Mutating a minibinder against a bacterial peptidyl-prolyl cis-trans isomerase

The target is a bacterial peptidyl-prolyl cis-trans isomerase.

Target sequence: MRLLTAVVVLLGAYTSNVGAGFLEIEDLQVGEGIEVANGDQVTVHYTGWLIDGTKFDSSLDRGKPFTFELGARQVIQGWDRGVRGMQVGGIRKLTIPPELAYGDRAVGGGLIPANSTLVFEVKLLEITR

Starting binder sequence: DDEEEEEENRREYKEKAEYHREKILRAVRRGETFEEIFEQFFPLARDPDIAREVFKEFFEELKRE

All structures and outcomes here are computed rather than measured, with each effect resting on how a structure prediction model scores the interface.

The first candidate carries E12Q, Y13F and E15K in the binder's first helix, and it ranks better than the starting design. Gln12 rests against target Ala72 as the glutamate did. Phe13 packs against target Gln74, which the tyrosine only grazed, and Lys15 forms a salt bridge with target Glu69, where Glu15 had no steady partner. Some packing against target Arg73 and Val75 is lost elsewhere. Complementing the target's negative charge plausibly helps, but the mutations cannot be credited separately. This candidate becomes the parent sequence.

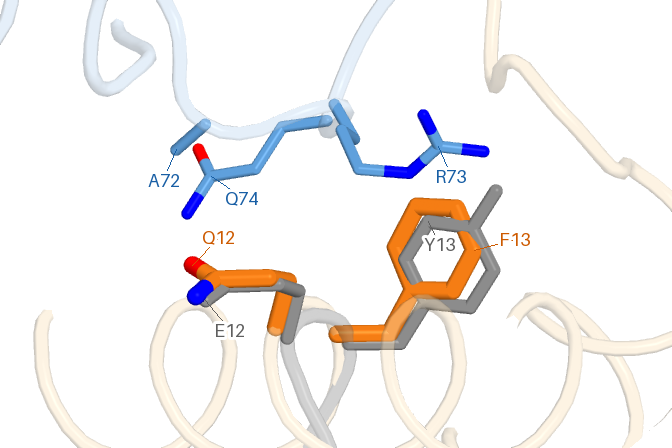
E12Q and Y13F near target Ala72, Arg73 and Gln74, with old side chains in gray, new ones in orange and target residues in blue. Here and below, any dashes link polar atoms that lie close in one sampled model; a bond that most other predictions lack is treated as absent in the text.

With L44G, in the loop after the second helix, predicted binding is far weaker, and the mutation is dropped. Binder Leu44 lies against target Tyr46, Trp79 and Phe120, while its backbone hydrogen-bonds to target Ile76 and Tyr102. Glycine retains only the bond to Ile76. Having no side chain, it probably leaves this aromatic pocket unfilled, a loss that nothing in this candidate makes up for.

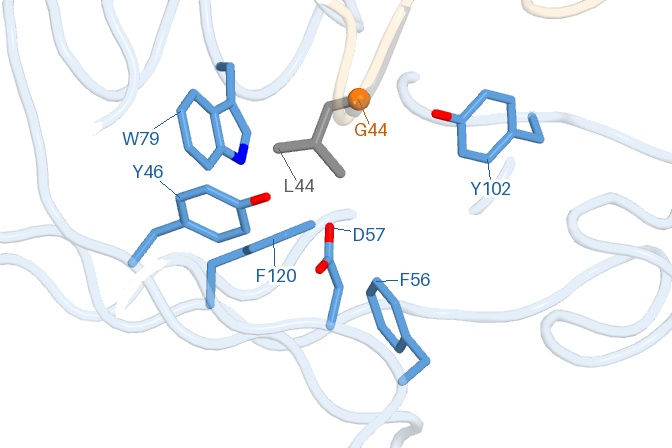
L44G among target Tyr46, Trp79, Tyr102 and Phe120.

E39R, in the second helix, gives a better predicted binder and is carried forward. The old glutamate and the new arginine each only brush target Arg62, so the contacts do not explain the gain. Charge alone would have suggested the opposite result.

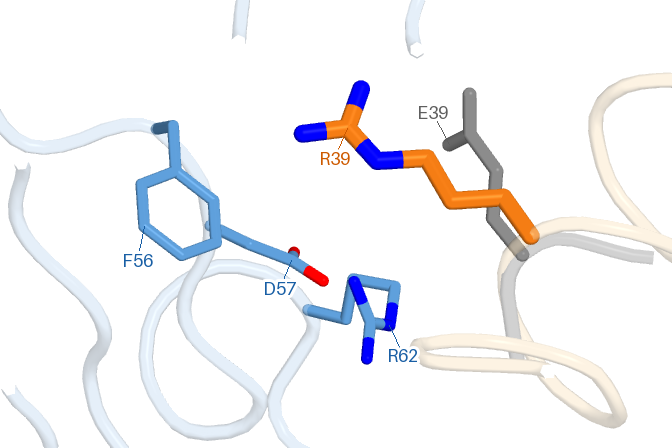
E39R near target Phe56, Asp57 and Arg62.

The loop mutation L44M ranks about the same as the parent sequence, which keeps its leucine. Methionine preserves the backbone hydrogen bonds and the packing against target Trp79 and Phe120, while trading target Tyr46 for Phe56, Ile76 and Tyr102. Binder Arg46 also gains a backbone hydrogen bond with target Gln74. The pocket seems to accept a flexible hydrophobic side chain without rewarding its wider reach.

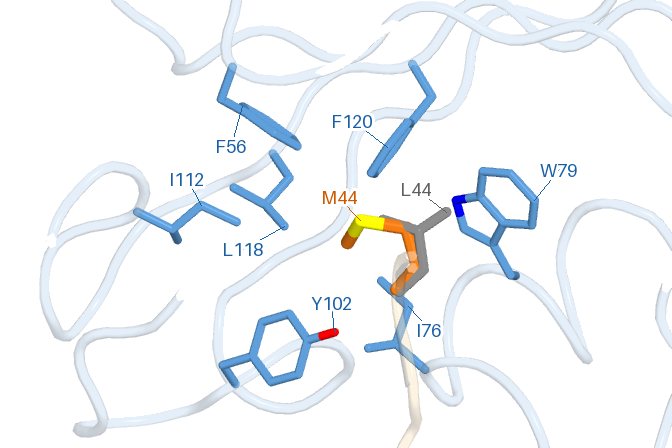
L44M with target Phe56, Ile76, Trp79, Tyr102 and Phe120.

Q40M, in the second helix, is inferior by the score and is not kept. Binder Gln40 packs against target Lys64, and methionine does so too while also reaching target Arg62. These charged neighbors may suit a polar amide better than a hydrophobic side chain, even one that adds packing.

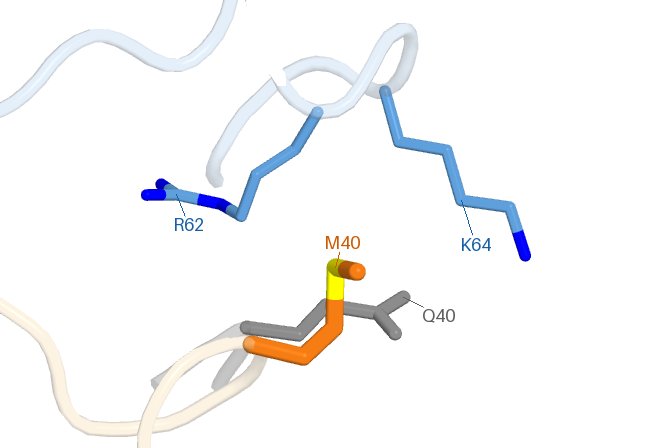
Q40M beside target Arg62 and Lys64.

The next candidate combines K16H, Y19F and L44G, and predicted binding is essentially unchanged. Gly44 again gives up the aromatic pocket, and Phe19 lies against target Gln41 as the tyrosine did. Where Lys16 only packed against target Gln74, His16 also hydrogen-bonds to it and meets target Phe66 and Phe68. Since L44G alone was very costly in an earlier parent sequence, the histidine may be offsetting a loss, though this combination cannot establish that. None of the mutations is adopted here.

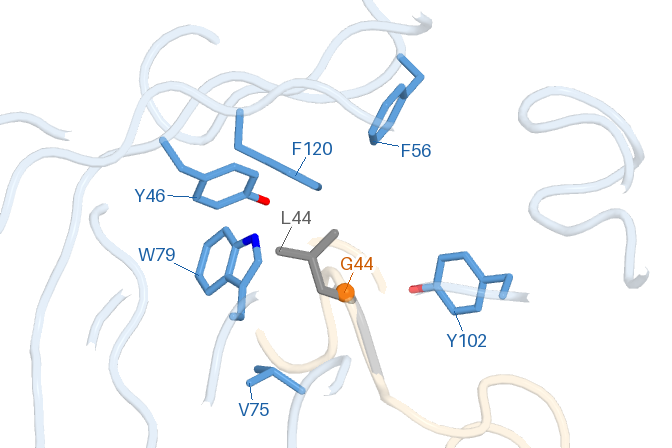
L44G surrounded by target Tyr46, Phe56, Val75, Trp79 and Phe120.

A candidate with E32W, in the loop between the first two helices, is predicted to bind more weakly and is set aside. Tryptophan packs against target Lys64, which Glu32 scarcely reached, and binder Gln40 gains a hydrogen bond to target Arg62. These added contacts do not account for the decline. Removing a negative charge near the lysine is one possible cause.

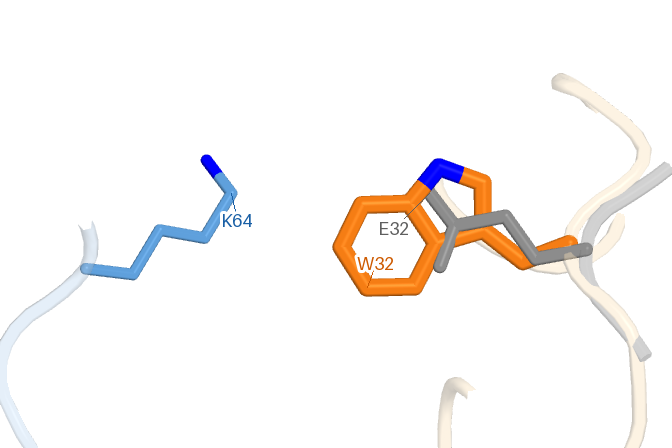
E32W next to target Lys64.

K16H on its own is superior by the score and joins the parent sequence. From the first helix, His16 keeps the lysine's packing against target Gln74, adds a hydrogen bond to it and rests against target Phe68. Binder Gln40 also picks up a hydrogen bond to target Arg62. Histidine offers a compact, flat ring with polar nitrogens, which likely suits a site where an aromatic residue adjoins an amide.

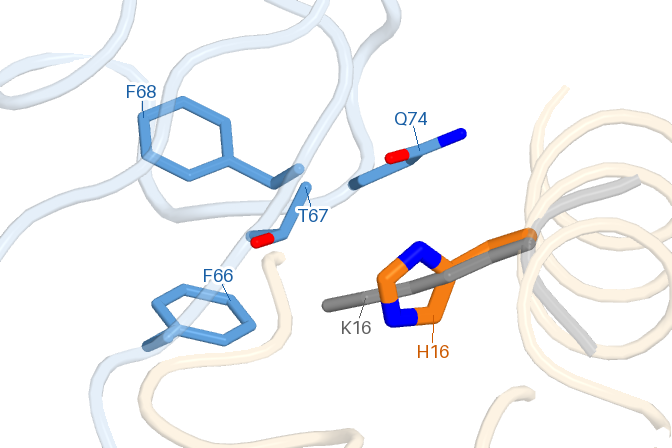
K16H with target Phe66, Thr67, Phe68 and Gln74.

Together, H20L, Q40F and L44V make a far poorer predicted binder, and the candidate is discarded. In the first helix, Leu20 loses the histidine's hydrogen bond to the backbone of target Thr67 and most of its packing there. Phe40 still meets target Lys64 but cannot reproduce the glutamine's hydrogen bonds to target Arg62 and the Pro65 backbone. Val44 sits against target Val75, Ile76 and Trp79, away from Tyr46 and Phe120. The first helix also loses contacts with target Arg73 and Gln74. The missing hydrogen bonds are plausible causes, but no mutation is isolated.

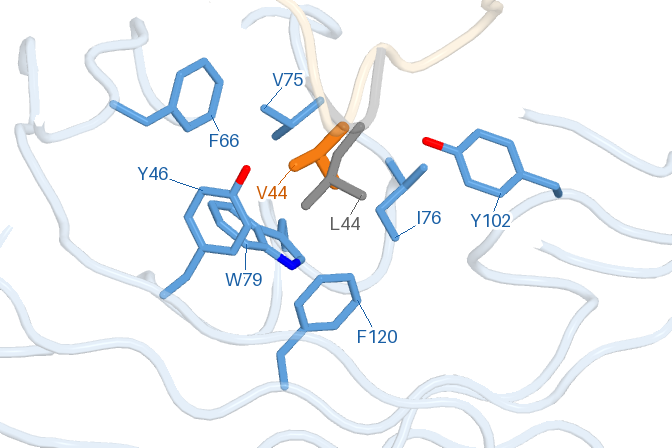
L44V among target Tyr46, Val75, Ile76, Trp79 and Phe120.

L44V alone ranks level with the parent sequence, so Leu44 stays. Valine here packs against target Tyr46, Ile76, Trp79 and Phe120 and keeps the backbone bond to Ile76, although the bond to target Tyr102 goes, as does that between binder Gln40 and target Arg62. A smaller hydrophobic side chain appears sufficient. The previous candidate's decline therefore probably involves H20L, Q40F or the way the mutations combine.

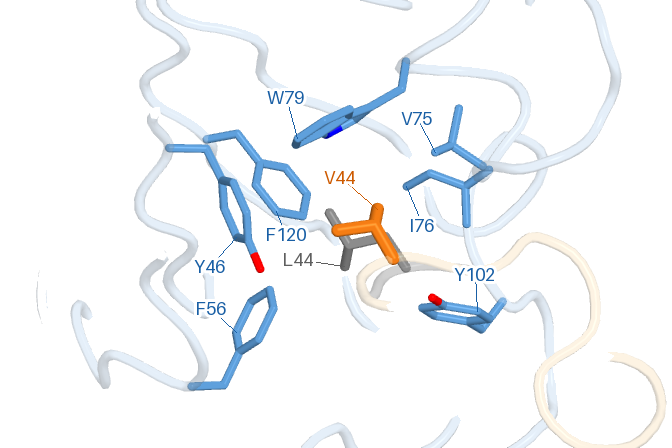
L44V with target Tyr46, Ile76, Trp79, Tyr102 and Phe120.

Predicted binding is weaker with H16G, which is not retained. Glycine loses the histidine's packing against target Phe68 and its hydrogen bond to target Gln74, leaving only a glancing contact with the latter. This supports the inference that the histidine side chain itself contributes, although glycine may also destabilize the helix.

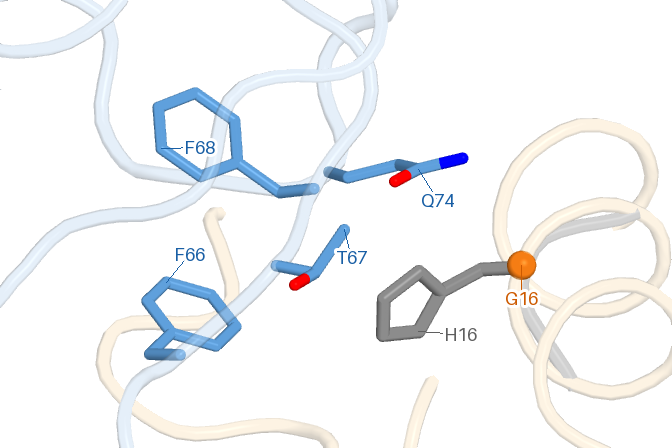
H16G near target Phe66, Thr67, Phe68 and Gln74.

The candidate bearing E5D, L44F and D47L ranks far worse and is dropped. In the first helix, the shorter Asp5 keeps the salt bridge to target Arg73 but no longer packs against it. Phe44 retains the leucine's contacts and extends to target Phe56 and Asp57. Further along the loop, Leu47 has no steady partner, whereas Asp47 lightly touched target Arg105. Binder Asn9 loses its hydrogen bond to target Arg73, and binder Arg46 loses its hold on target Gln77 and the Val75 backbone. The bulky ring might displace the loop, but the other mutations could equally be responsible.

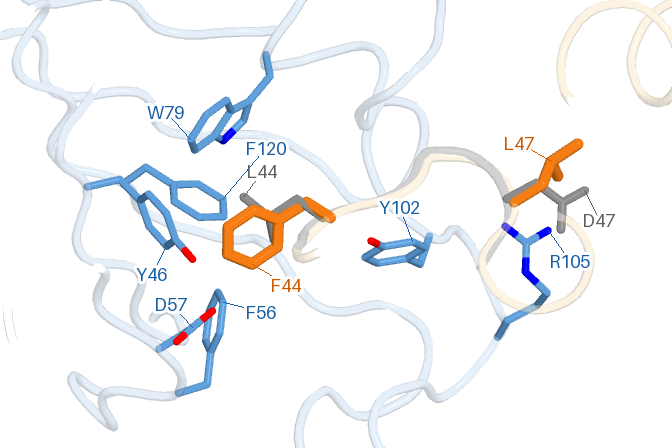
L44F and D47L with target Tyr46, Phe56, Asp57, Trp79, Arg105 and Phe120.

N9I, in the first helix, makes no appreciable difference to the score, and the parent sequence stands. Isoleucine cannot form the asparagine's hydrogen bond to target Arg73 and only skims that residue. Meanwhile, binder Arg46 gains a backbone hydrogen bond with target Gln74 and packing against target Val75. Either the lost bond matters little or the loop compensates for it.

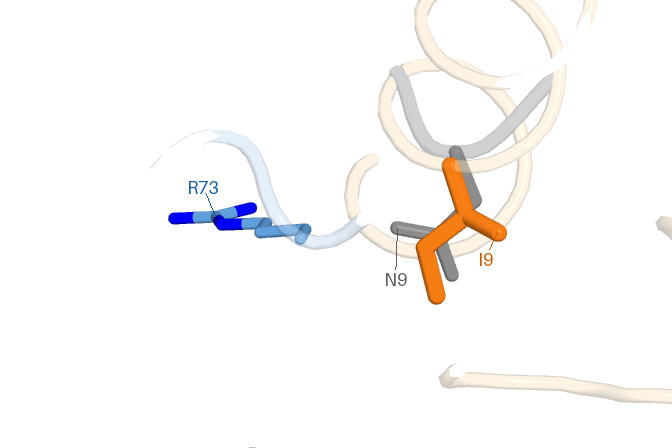
N9I beside target Arg73.

Q40R, L44V and D47R together leave predicted binding about where it was and are not carried forward. Arg40 packs against target Lys64 but loses the glutamine's hydrogen bonds, while Val44 still occupies the aromatic pocket. The new arginines lie close to like charges, Arg40 to target Lys64 and Arg47 to target Arg105. Binder Glu5 and Asn9 also let go of target Arg73, and the only gain elsewhere is binder Arg46 meeting target Val75. The contacts do not explain why so much is tolerated.

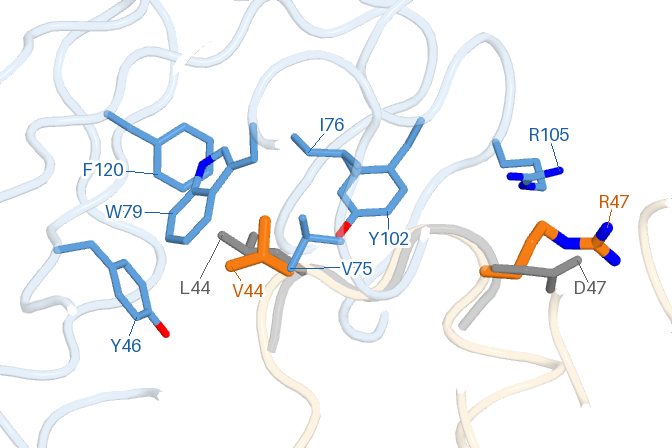
L44V and D47R with target Tyr46, Ile76, Trp79, Arg105 and Phe120.

H16Y yields a poorer predicted binder, so histidine remains. Tyrosine packs against target Phe66, Phe68 and Gln74 but lacks the histidine's hydrogen bond to Gln74. Binder Gln40 also loses its contacts with target Arg62, Lys64 and Pro65. An aromatic ring is apparently not enough, and the larger one may shift how the second helix meets the target.

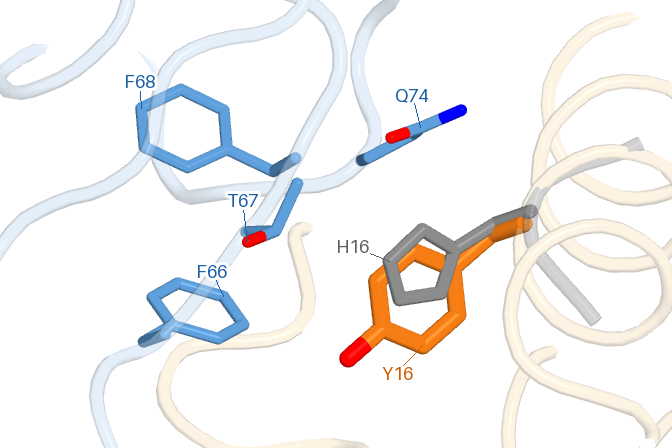
H16Y alongside target Phe66, Thr67, Phe68 and Gln74.

With N9I, H16Q and P43L, the candidate is predicted to bind far more weakly and is rejected. Ile9 loses touch with target Arg73, and Gln16 keeps only the packing against target Gln74. In the loop, Pro43 lay against target Tyr46 and Phe66, whereas Leu43 meets target Asp57 and hydrogen-bonds through its backbone to target Tyr102. Binder Gln40 loses its hydrogen bonds as well. Because N9I alone was neutral, suspicion falls on the loss of the histidine, of the rigid proline that may shape the loop, or of both.

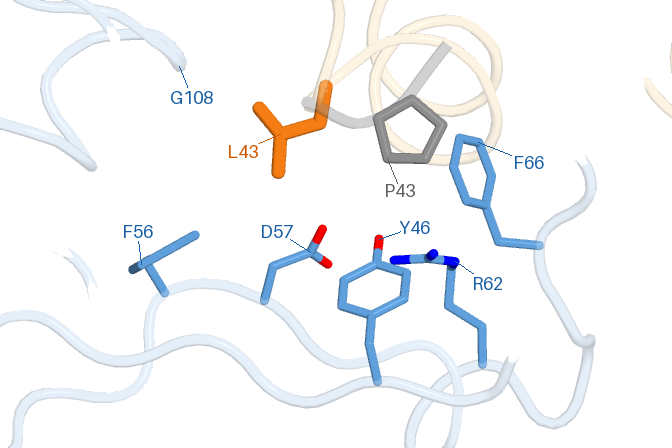
P43L near target Tyr46, Phe56, Asp57 and Phe66.

E5Q is comparable to the parent sequence by the score and is not adopted. Glutamine preserves the glutamate's packing against target Arg73 but, being neutral, gives up the salt bridge. That ion pair near the start of the first helix seems to contribute little, as is common where water competes for charged groups.

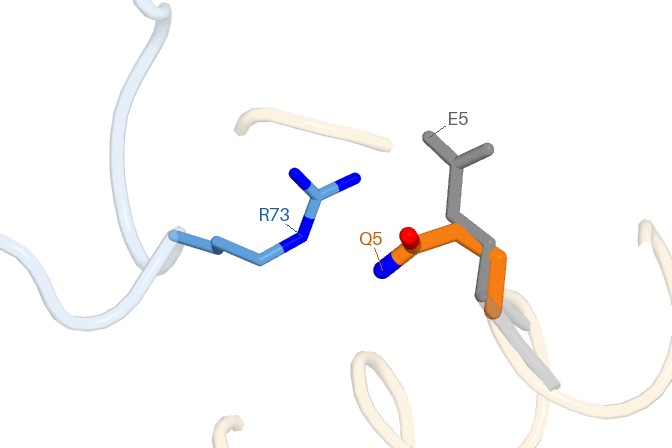
E5Q next to target Arg73.

Q40E ranks about the same, leaving the parent sequence unaltered. Glutamate keeps the packing against target Lys64 and exchanges the hydrogen bonds to target Arg62 and the Pro65 backbone for a salt bridge with that lysine. One kind of polar interaction appears able to stand in for another here.

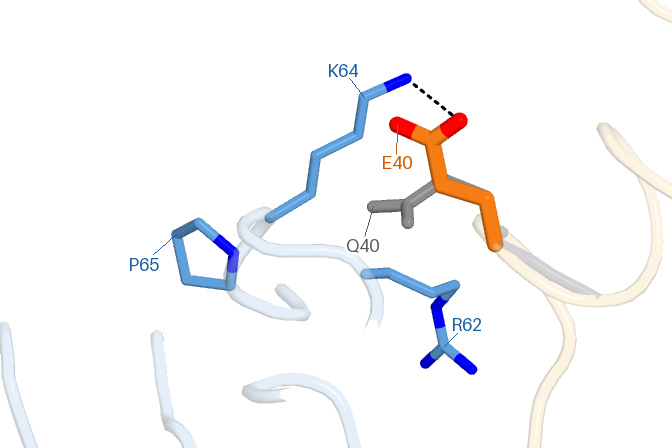
Q40E with target Arg62, Lys64 and Pro65.

The best design overall carries E12Q, Y13F, E15K, K16H and E39R. It ranks far better than the starting design, and its interface is predicted with confidence.

Final binder sequence: DDEEEEEENRRQFKKHAEYHREKILRAVRRGETFEEIFRQFFPLARDPDIAREVFKEFFEELKRE

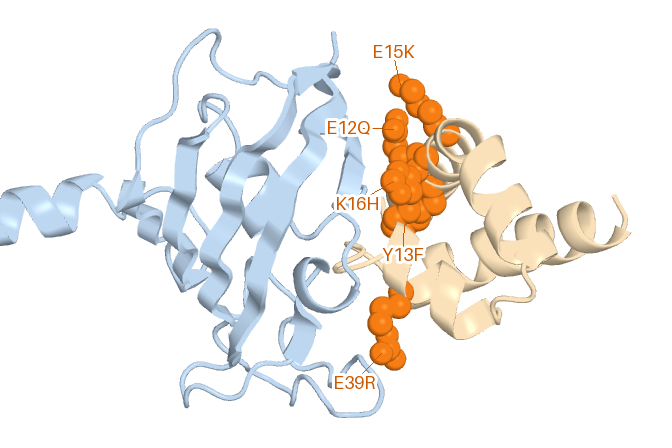
The whole final complex, with the target in pale blue, the binder in pale orange and side chains that differ from the start as orange spheres.

Against this target, the predictions favor a binder loop that places a hydrophobic side chain at position 44 in the pocket of target Tyr46, Trp79 and Phe120, with its backbone bonded to target Ile76. Leucine, methionine and valine serve about equally. Glycine is very costly alone, though tolerated alongside K16H and Y19F, and phenylalanine appears only in a combination that ranks far worse. Binder Pro43 packs against target Tyr46 and Phe66, and binder Arg46 pairs with target Asp80, but neither is tested alone.

Along the binder's first helix, the predictions favor histidine at position 16 over lysine, glycine or tyrosine, probably because it combines packing against target Phe68 with a hydrogen bond to target Gln74. Binder Gln12, Phe13 and Lys15 are favored as a group, with the lysine facing target Glu69. Binder His20, bonded to target Thr67, may be worth preserving, whereas the polar links from positions 5 and 9 to target Arg73 can each be given up.

Near target Arg62 and Lys64, the predictions favor arginine over glutamate at binder position 39 and a polar side chain, such as glutamine or glutamate, at position 40. They argue against hydrophobic replacements at positions 32 and 40, where tryptophan and methionine, respectively, add packing yet weaken predicted binding.